# Reshaping an antibody against a dinitrogenase cofactor biosynthesis domain

The target is a protein from Eubacteriales that contains a dinitrogenase iron-molybdenum cofactor biosynthesis domain, and the sequence here may cover only that domain.

Target: MKPRIAVASSDGKVVNKHFGNTNKFLVFEVDNKGVNFIEVRDATPCCSFGEHSEISLKKTIELISDCKAVVASQIGGGAAEMLAQKGIRAFIERDFIPEALNRVISSNRFKYLLKKLEKEIT

Starting antibody Fv: VH: QVQLQQWGAGLLKPSETLSLTCAVYGVSSKFWFQYWIRQPPGKGLEWIGEINVAGTINYNPSLKSRVTISVDTSKNQFSLKLSSVTAADTAVYYCARTDGGRVIFFFDASDIWGQGTMVTVSS VL: DIQMTQSPSSLSASVGDRVTITCRASQSIRYYLNWYQQKPGKAPKLLIYAASNLQSGVPSRFSGSGSGTDFTLTISSLQPEDFATYYCQQGIGEPVTFGQGTKLEIK

In silico complex, binder last:
């Protein structure tokens, strides 16, 4: 099983964007050899201060619907709930992408996700 | 595996524009950082700039006013232009690439290098 | 700019010697430090990435250590093909910067 992780980043180096304000996601895939980059996906920012659209959030979540986790510098509670409803685990990180991804894949939250996925396949 | 080949004019007059191209051969990861680096004869290495898969371009501030880096994804090529050259721009110019699916290569480690192009700016 | 200072600038050694080259950054670069080998007329070759990770195809006699501002490249038993110039490079700050180089010569 090869779960995917979406990372909100504007520069391809740092987790530096809020989930609702990112114009890019870097998508990675986890396998038995480590974490591999798949592609960049262009997103339309769905949130600004004082303005919010459930429709815009749904479009952003659909863009990464093949992912089992998302990593951003900030994720609002409403967005986190919508992500959870789609089976997407939310992580907040503010570091270089390699550091953030290593922490995510080593976390209990992600390991439970992998364990659940293995059970569904067998 | 991934290989870089570079070409361009090696002899320029002062005030001309240096133009170099680097082609990427082989099956490559979709994640990449691509660089231009130069080395004056008998001296050390100087980073000129980079472009990455996220579309981010960064230049050495010392060269920023004169340098343009671009990529042609349809040909798997990336290019360097350096305007208004002087004798101080005489150097071997290298293209280089970090080309790996593993996250650890995000540390700007250049594991793939072109053969180098000697560029001489005459007086 | 992050200044990278290598020591020594040149070094004479014999085959079989243990060689140590140091690199100091003007500010913390955590472990974002790479080492390259360059022979005359050739492009640099990556030896060590992220301070201590050996690049594929590089002999195990090469090793790297350090973090923060102080880094070391070690060759445990020098071979004839190791006579070259060595560069450290930081990959965290912009511009990316290299050390001035250390020339390793036959004694």
């Amino acid at each position: 099983m090869k779960p995917r992780i979406a990372v909100a980043s504007s520069d391809g180096k740092v987790v530096n964007k809020h989930f609702g304000n990112t114009n890019k996601f870097l998508v990675f895939e986890v396998d038995n050899k480590g974490v591999n980059f798949i592609e960049v996906r262009d997103a339309t920012p769905c949130c600004s201060f004082g303005e919010h659209s459930e429709i815009s959030l749904k479009k952003t979540i659909e863009l990464i619907s093949d992912c089992k986790a998302v990593v951003a510098s900030q994720i609002g509670g409403g967005a986190a709930e919508m992500l959870a409803q789609k089976g997407i685990r939310a992580f907040i990180e503010r570091d270089f992408i390699p550091e953030a991804l290593n922490r995510v894949i080593s976390s209990n939250r992600f390991k439970y996700l992998l364990k659940k996925l293995e059970k569904e396949i067998t | 595996q991934v290989q870089l080949q570079q070409w361009g004019a090696g002899l320029l007059k002062p005030s001309e524009t240096l133009s170099l191209t680097c082609a990427v051969y082989g099956v490559s990861s979709k994640f990449w950082f691509q660089y231009w680096i130069r080395q004056p004869p008998g001296k050390g290495l100087e980073w000129i700039g980079e472009i990455n898969v996220a579309g981010t371009i960064n230049y050495n501030p010392s060269l920023k006013s004169r340098v343009t880096i671009s990529v042609d994804t349809s040909k798997n090529q990336f290019s360097l232009k350096l305007s208004s050259v002087t004798a101080a721009d005489t150097a071997v110019y290298y293209c280089a690439r970090t080309d790996g699916g593993r996250v650890i290569f995000f540390f700007d480690a250049s594991d793939i290098w072109g053969q180098g192009t000697m560029v001489t700016v005459s007086s | 700019d992050i200044q990278m200072t290598q020591s020594p600038s040149s070094l004479s050694a014999s085959v079989g010697d243990r060689v140590t080259i140091t690199c100091r950054a003007s500010q913390s670069i955590r472990y974002y430090l790479n080492w390259y080998q360059q022979k005359p007329g050739k492009a640099p070759k990556l030896l060590i990435y992220a301070a201590s990770n050996l690049q594929s195809g590089v002999p195990s006699r090469f090793s790297g250590s350090g973090s923060g501002t102080d880094f070391t490249l070690t060759i445990s038993s020098l071979q004839p093909e190791d006579f070259a110039t060595y560069y450290c490079q930081q990959g965290i700050g912009e511009p990316v910067t290299f050390g001035q180089g250390t020339k390793l010569e036959i004694k």

The site on the target spans a loop (S10 to K13), a strand surface (K24, L26, F28 and V35 to V40), and a loop running into a helix (D95 to E99, plus N102). It mixes greasy side chains with charged ones.

Antibody residues are labelled heavy or light and numbered sequentially along each chain. Each variant is compared with the parent sequence, the best design up to that point. All structures and binding changes come from a model's assessment of predicted interfaces, not from measurement.

## Heavy A54→Y / light Y32→V

This pair brings a large predicted loss. In the parent sequence, heavy A54 grazes target D11, G12, K24 and V40, while light Y32 rests on target F96 and hydrogen bonds to E99. The variant cannot be placed reliably, so its contacts are unknown. Tyrosine may crowd position 54, and valine lacks the ring and hydroxyl used at 32. Neither swap is carried forward.

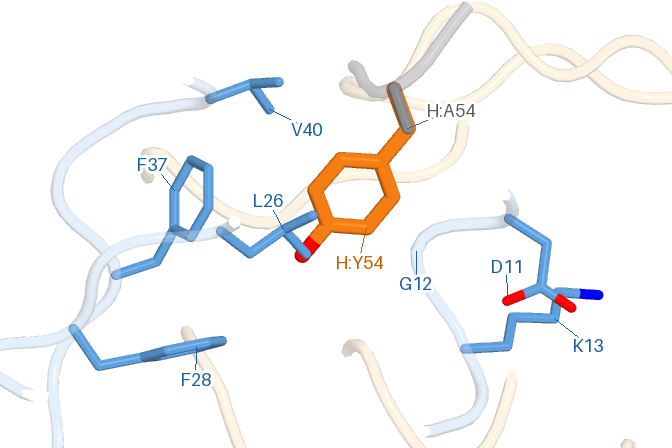
Heavy A54→Y, laid onto the earlier pose near target D11, G12, L26 and V40, with the old side chain gray, the new one orange and target residues blue. Here and below, any dashes link polar atoms that lie close in one sampled model; the text goes by what most predictions agree on, which may be fewer bonds.

## Heavy A54→L / light I92→F

These swaps are predicted to be beneficial. Where alanine hardly reaches, heavy L54 in CDR-H2 settles against target D11, K24, L26 and V40, plausibly filling spare room with nonpolar surface. Light F92 keeps isoleucine's contact with target F96, now ring against ring, and light R30 gains a salt bridge to target E99. The credit cannot be divided, and both swaps enter the parent sequence.

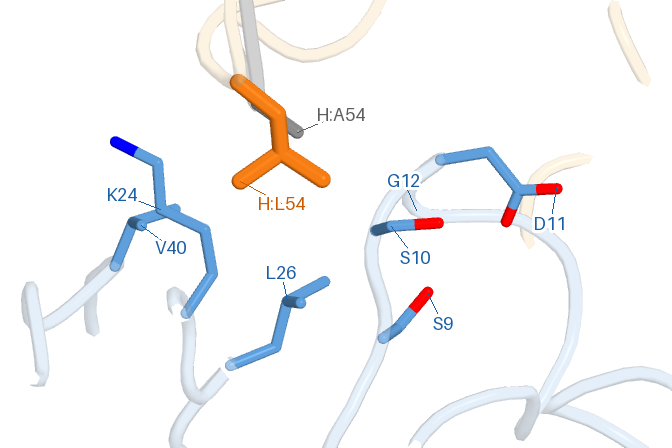
Heavy A54→L beside target D11, K24, L26 and V40.

## Heavy L54→N / heavy F106→D

The variant scores far below the parent sequence. Heavy L54 had its new packing, and heavy F106 in CDR-H3 lay against target F28 and I97. With both replaced, no dependable binding arrangement emerges. Polar and charged groups are costly to bury against greasy surfaces, a likely explanation at either position.

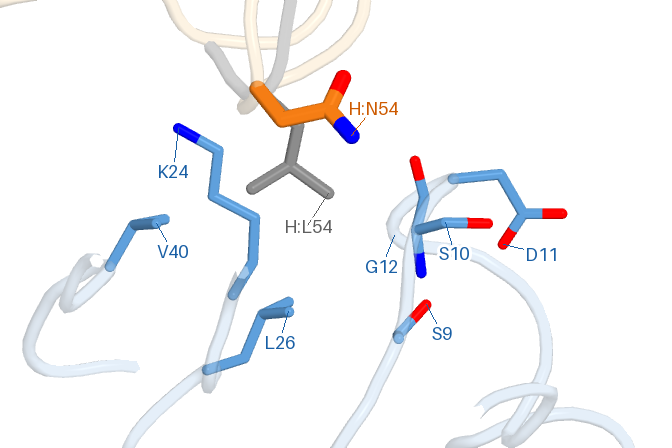
Heavy L54→N, laid onto the earlier pose near target D11, K24, L26 and V40.

## Heavy F31→Y / heavy V53→F

The result is a predicted gain. Heavy F31 in CDR-H1 has no lasting contact in the parent sequence, but tyrosine lies along target F37, E39 and V40 and hydrogen bonds to the V40 backbone. Heavy F53 presses on V40, which valine only brushes. An added hydroxyl and a longer hydrophobic reach both seem suited to this strand, and the two are kept together.

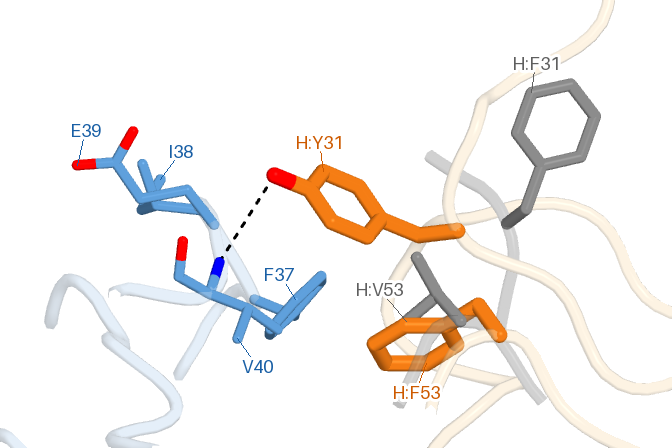
Heavy F31→Y and V53→F along target F37, I38, E39 and V40.

## Heavy T56→E / heavy R102→S

This combination is predicted to destabilize the complex. Heavy E56 touches target D11 as threonine does, but puts one negative charge near another. Serine at heavy 102 gives up arginine's hydrogen bond to target N36, and light R30 loses its packing against target E99. Repulsion or the missing bond could account for the drop.

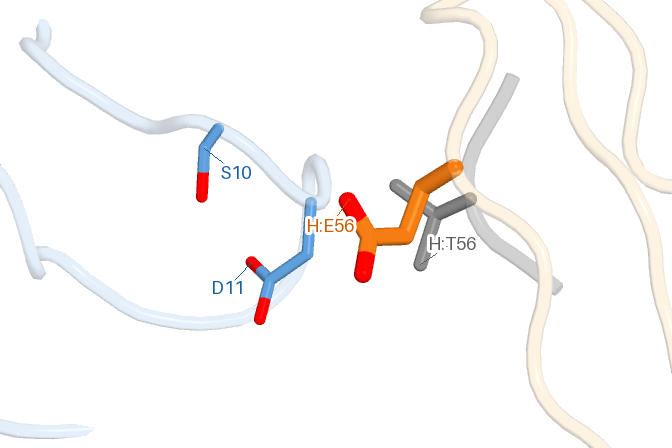
Heavy T56→E next to target S10 and D11.

## Heavy Y31→H / light Y32→W

Together these are predicted to be strongly deleterious. Heavy H31 still meets target F37 and E39, but loses both the packing and the backbone hydrogen bond at V40, perhaps because it is too short. Light W32 retains target F96 and the bond to E99, while trading packing on E99 for P98. Both rings stay at the interface, so exact fit may matter more than aromatic character alone.

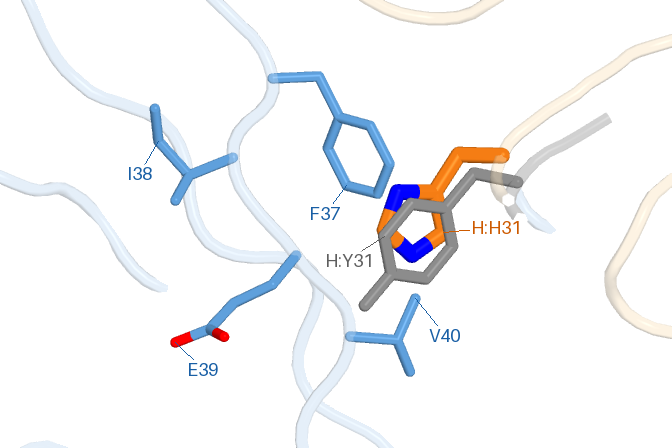
Heavy Y31→H facing target F37, E39 and V40.

## Heavy F106→A / light R30→L

A steep predicted loss follows. In the parent sequence, heavy F106 leans on target P98, and light R30 forms salt bridges with target D95 and E99. The variant's position on the target is uncertain. Alanine removes a large hydrophobic surface and leucine removes the charge facing an acidic patch, and either might be enough to unseat it.

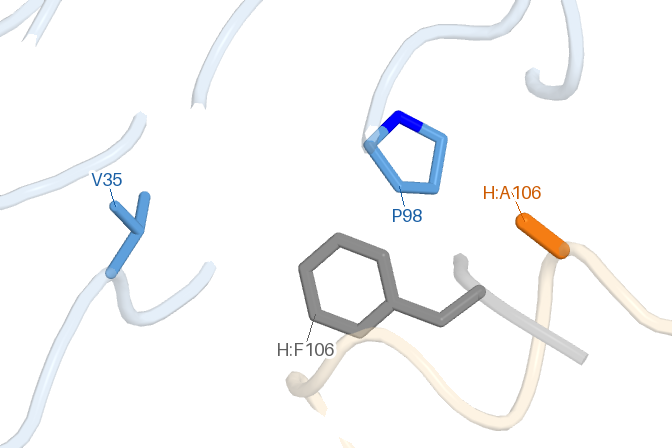
Heavy F106→A with target V35 and P98.

## Heavy G101→F / light F92→Y

These swaps are predicted to be damaging. Heavy G101 only skims target F37, whereas phenylalanine covers L26, F28 and F37. Light Y92 stays on target F96, and light Y31 gains a hydrogen bond to target E99.

However, heavy F105 loses target F37, and heavy Y31 loses its E39 packing and V40 backbone bond. The new ring may be displacing useful neighbours, although the hydroxyl at light 92 could also contribute.

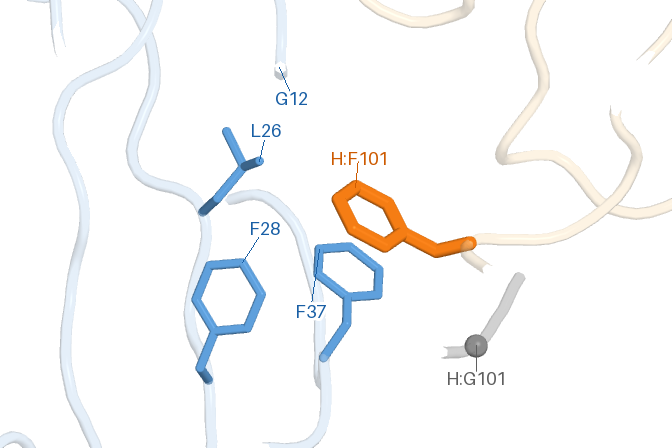
Heavy G101→F among target G12, L26, F28 and F37.

## Heavy F53→H / heavy F105→Y

This variant falls far below the parent sequence in the prediction. Heavy F53 had covered target V40, and heavy F105 had nestled against target F28 and F37. The model finds no convincing fit afterwards. Both swaps add polar atoms facing nonpolar partners, which probably cannot replace the hydrogen bonds those atoms make with water.

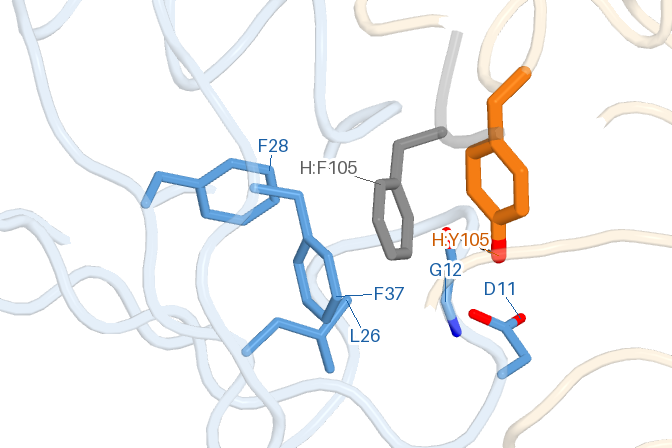
Heavy F105→Y near target L26, F28 and F37.

## Heavy R102→G / light Y32→L

The pair is predicted to destabilize the complex severely. Heavy G102 loses the hydrogen bond to target N36 and merely grazes F37. Light L32 scarcely reaches target F96 and drops tyrosine's packing and hydrogen bond with E99. Light R30 loses its E99 salt bridge too, hinting that Y32 helps organize this corner of CDR-L1.

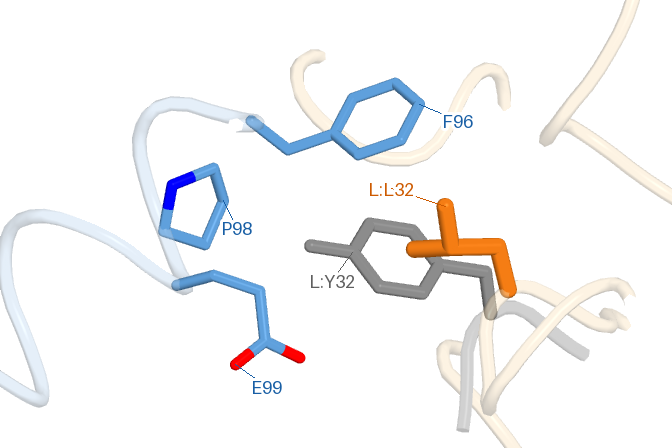
Light Y32→L opposite target F96, P98 and E99.

## Heavy Y31→S / light R30→Q

Here the predicted loss is large. Heavy S31 keeps target F37 but lets go of E39 and V40, suggesting that a hydroxyl needs tyrosine's length to reach that backbone. Neutral light Q30 forfeits the salt bridges to target D95 and E99, and heavy T56 comes off target D11. New contacts from heavy L54 to target L26 and light Y31 to target E99 evidently do not compensate.

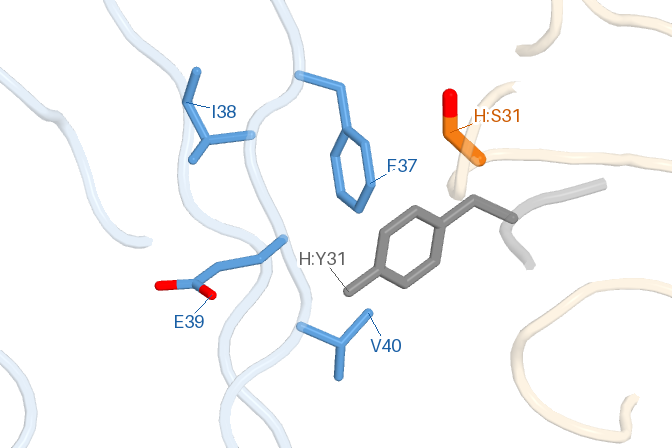
Heavy Y31→S alongside target F37, E39 and V40.

## Heavy V103→L

This swap is predicted to be advantageous. Valine at this CDR-H3 position makes no consistent contact, while leucine reaches target F28. With no second swap involved, the gain belongs to L103, most likely because its extra length buries more hydrophobic surface. It joins the parent sequence.

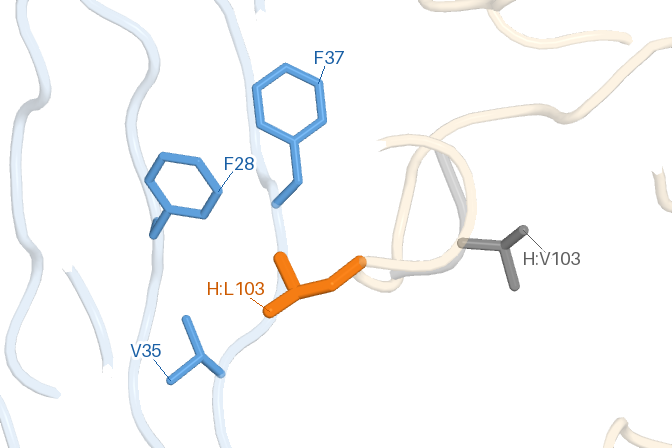
Heavy V103→L near target F28, V35 and F37.

## Heavy T56→V

The swap is predicted to be neutral. Valine is close to threonine in shape and sits against target D11 just as threonine does, so the hydroxyl appears dispensable. The parent sequence keeps T56.

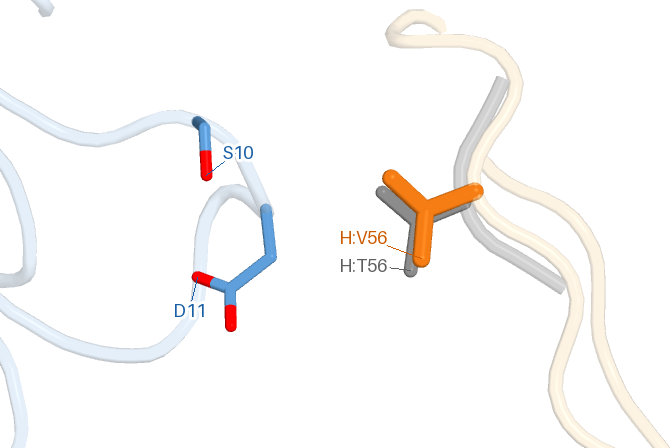
Heavy T56→V beside target S10 and D11.

## Heavy Y31→F / heavy G101→Q

The variant scores below the parent sequence. Heavy F31 holds target F37 and E39 but, lacking the hydroxyl, loses V40 and its backbone bond. Heavy Q101 finds no stable partner where glycine brushed target N36 and F37.

Elsewhere, heavy F106 slips off target L26 and F37, heavy L54 picks up V40, and light Y31 switches its hydrogen bond from target N102 to E99. The missing hydroxyl and the added bulk at 101 are both plausible causes.

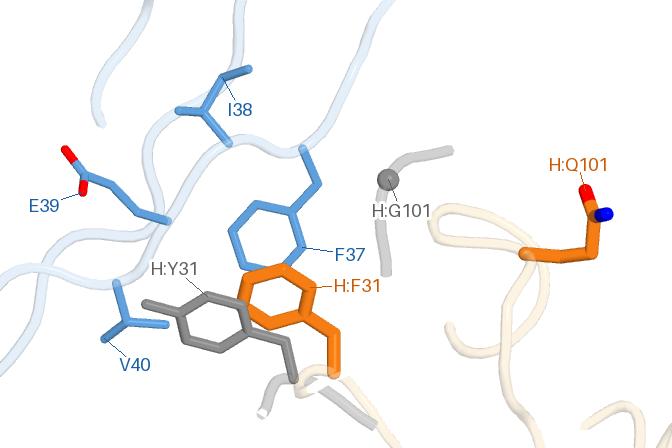
Heavy Y31→F and G101→Q with target F37, I38, E39 and V40.

## The resulting design

The best design carries heavy F31→Y / V53→F / A54→L / V103→L and light I92→F. It scores far above the starting antibody, with a confidently predicted interface.

Final sequence: VH: QVQLQQWGAGLLKPSETLSLTCAVYGVSSKYWFQYWIRQPPGKGLEWIGEINFLGTINYNPSLKSRVTISVDTSKNQFSLKLSSVTAADTAVYYCARTDGGRLIFFFDASDIWGQGTMVTVSS VL: DIQMTQSPSSLSASVGDRVTITCRASQSIRYYLNWYQQKPGKAPKLLIYAASNLQSGVPSRFSGSGSGTDFTLTISSLQPEDFATYYCQQGFGEPVTFGQGTKLEIK

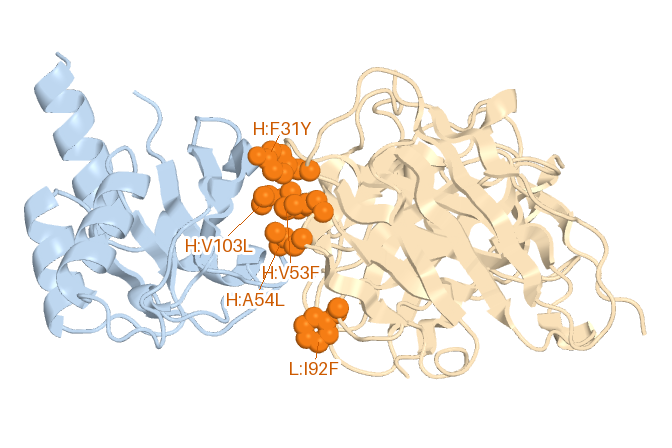
The whole final complex, with the target pale blue, the antibody pale orange and side chains that differ from the start as orange spheres.

## What this target wants from a binder

The predictions favor nonpolar side chains over the target's hydrophobic surface. Heavy L103 meets target F28, heavy F105 meets F37, and heavy F106 spreads across L26, F28, F37, I97 and P98, with heavy F107 also on P98. Heavy F53 covers target V40, heavy L54 fits beside D11 and K24, and light F92 lies on F96.

They also favor tyrosines that both pack and hydrogen bond: heavy Y31 at target V40 and light Y32 at target F96 and E99. Complementary charges complete the site, with light R30 facing target D95 and E99. Heavy E50, heavy D108 and light E94 pair with target K13 throughout, though they are never varied. Heavy 56 accepts threonine or valine.

The predictions disfavor polar groups at the greasy contacts, replacing either of those tyrosines, shrinking heavy F106 or R102, neutralizing light R30, enlarging heavy G101, and placing a bulky ring at heavy 54 or an acid at heavy 56. These warnings all come from paired swaps, so each is tentative on its own. The clearest single lesson is heavy V103→L, where a modest hydrophobic extension toward target F28 brings a predicted gain.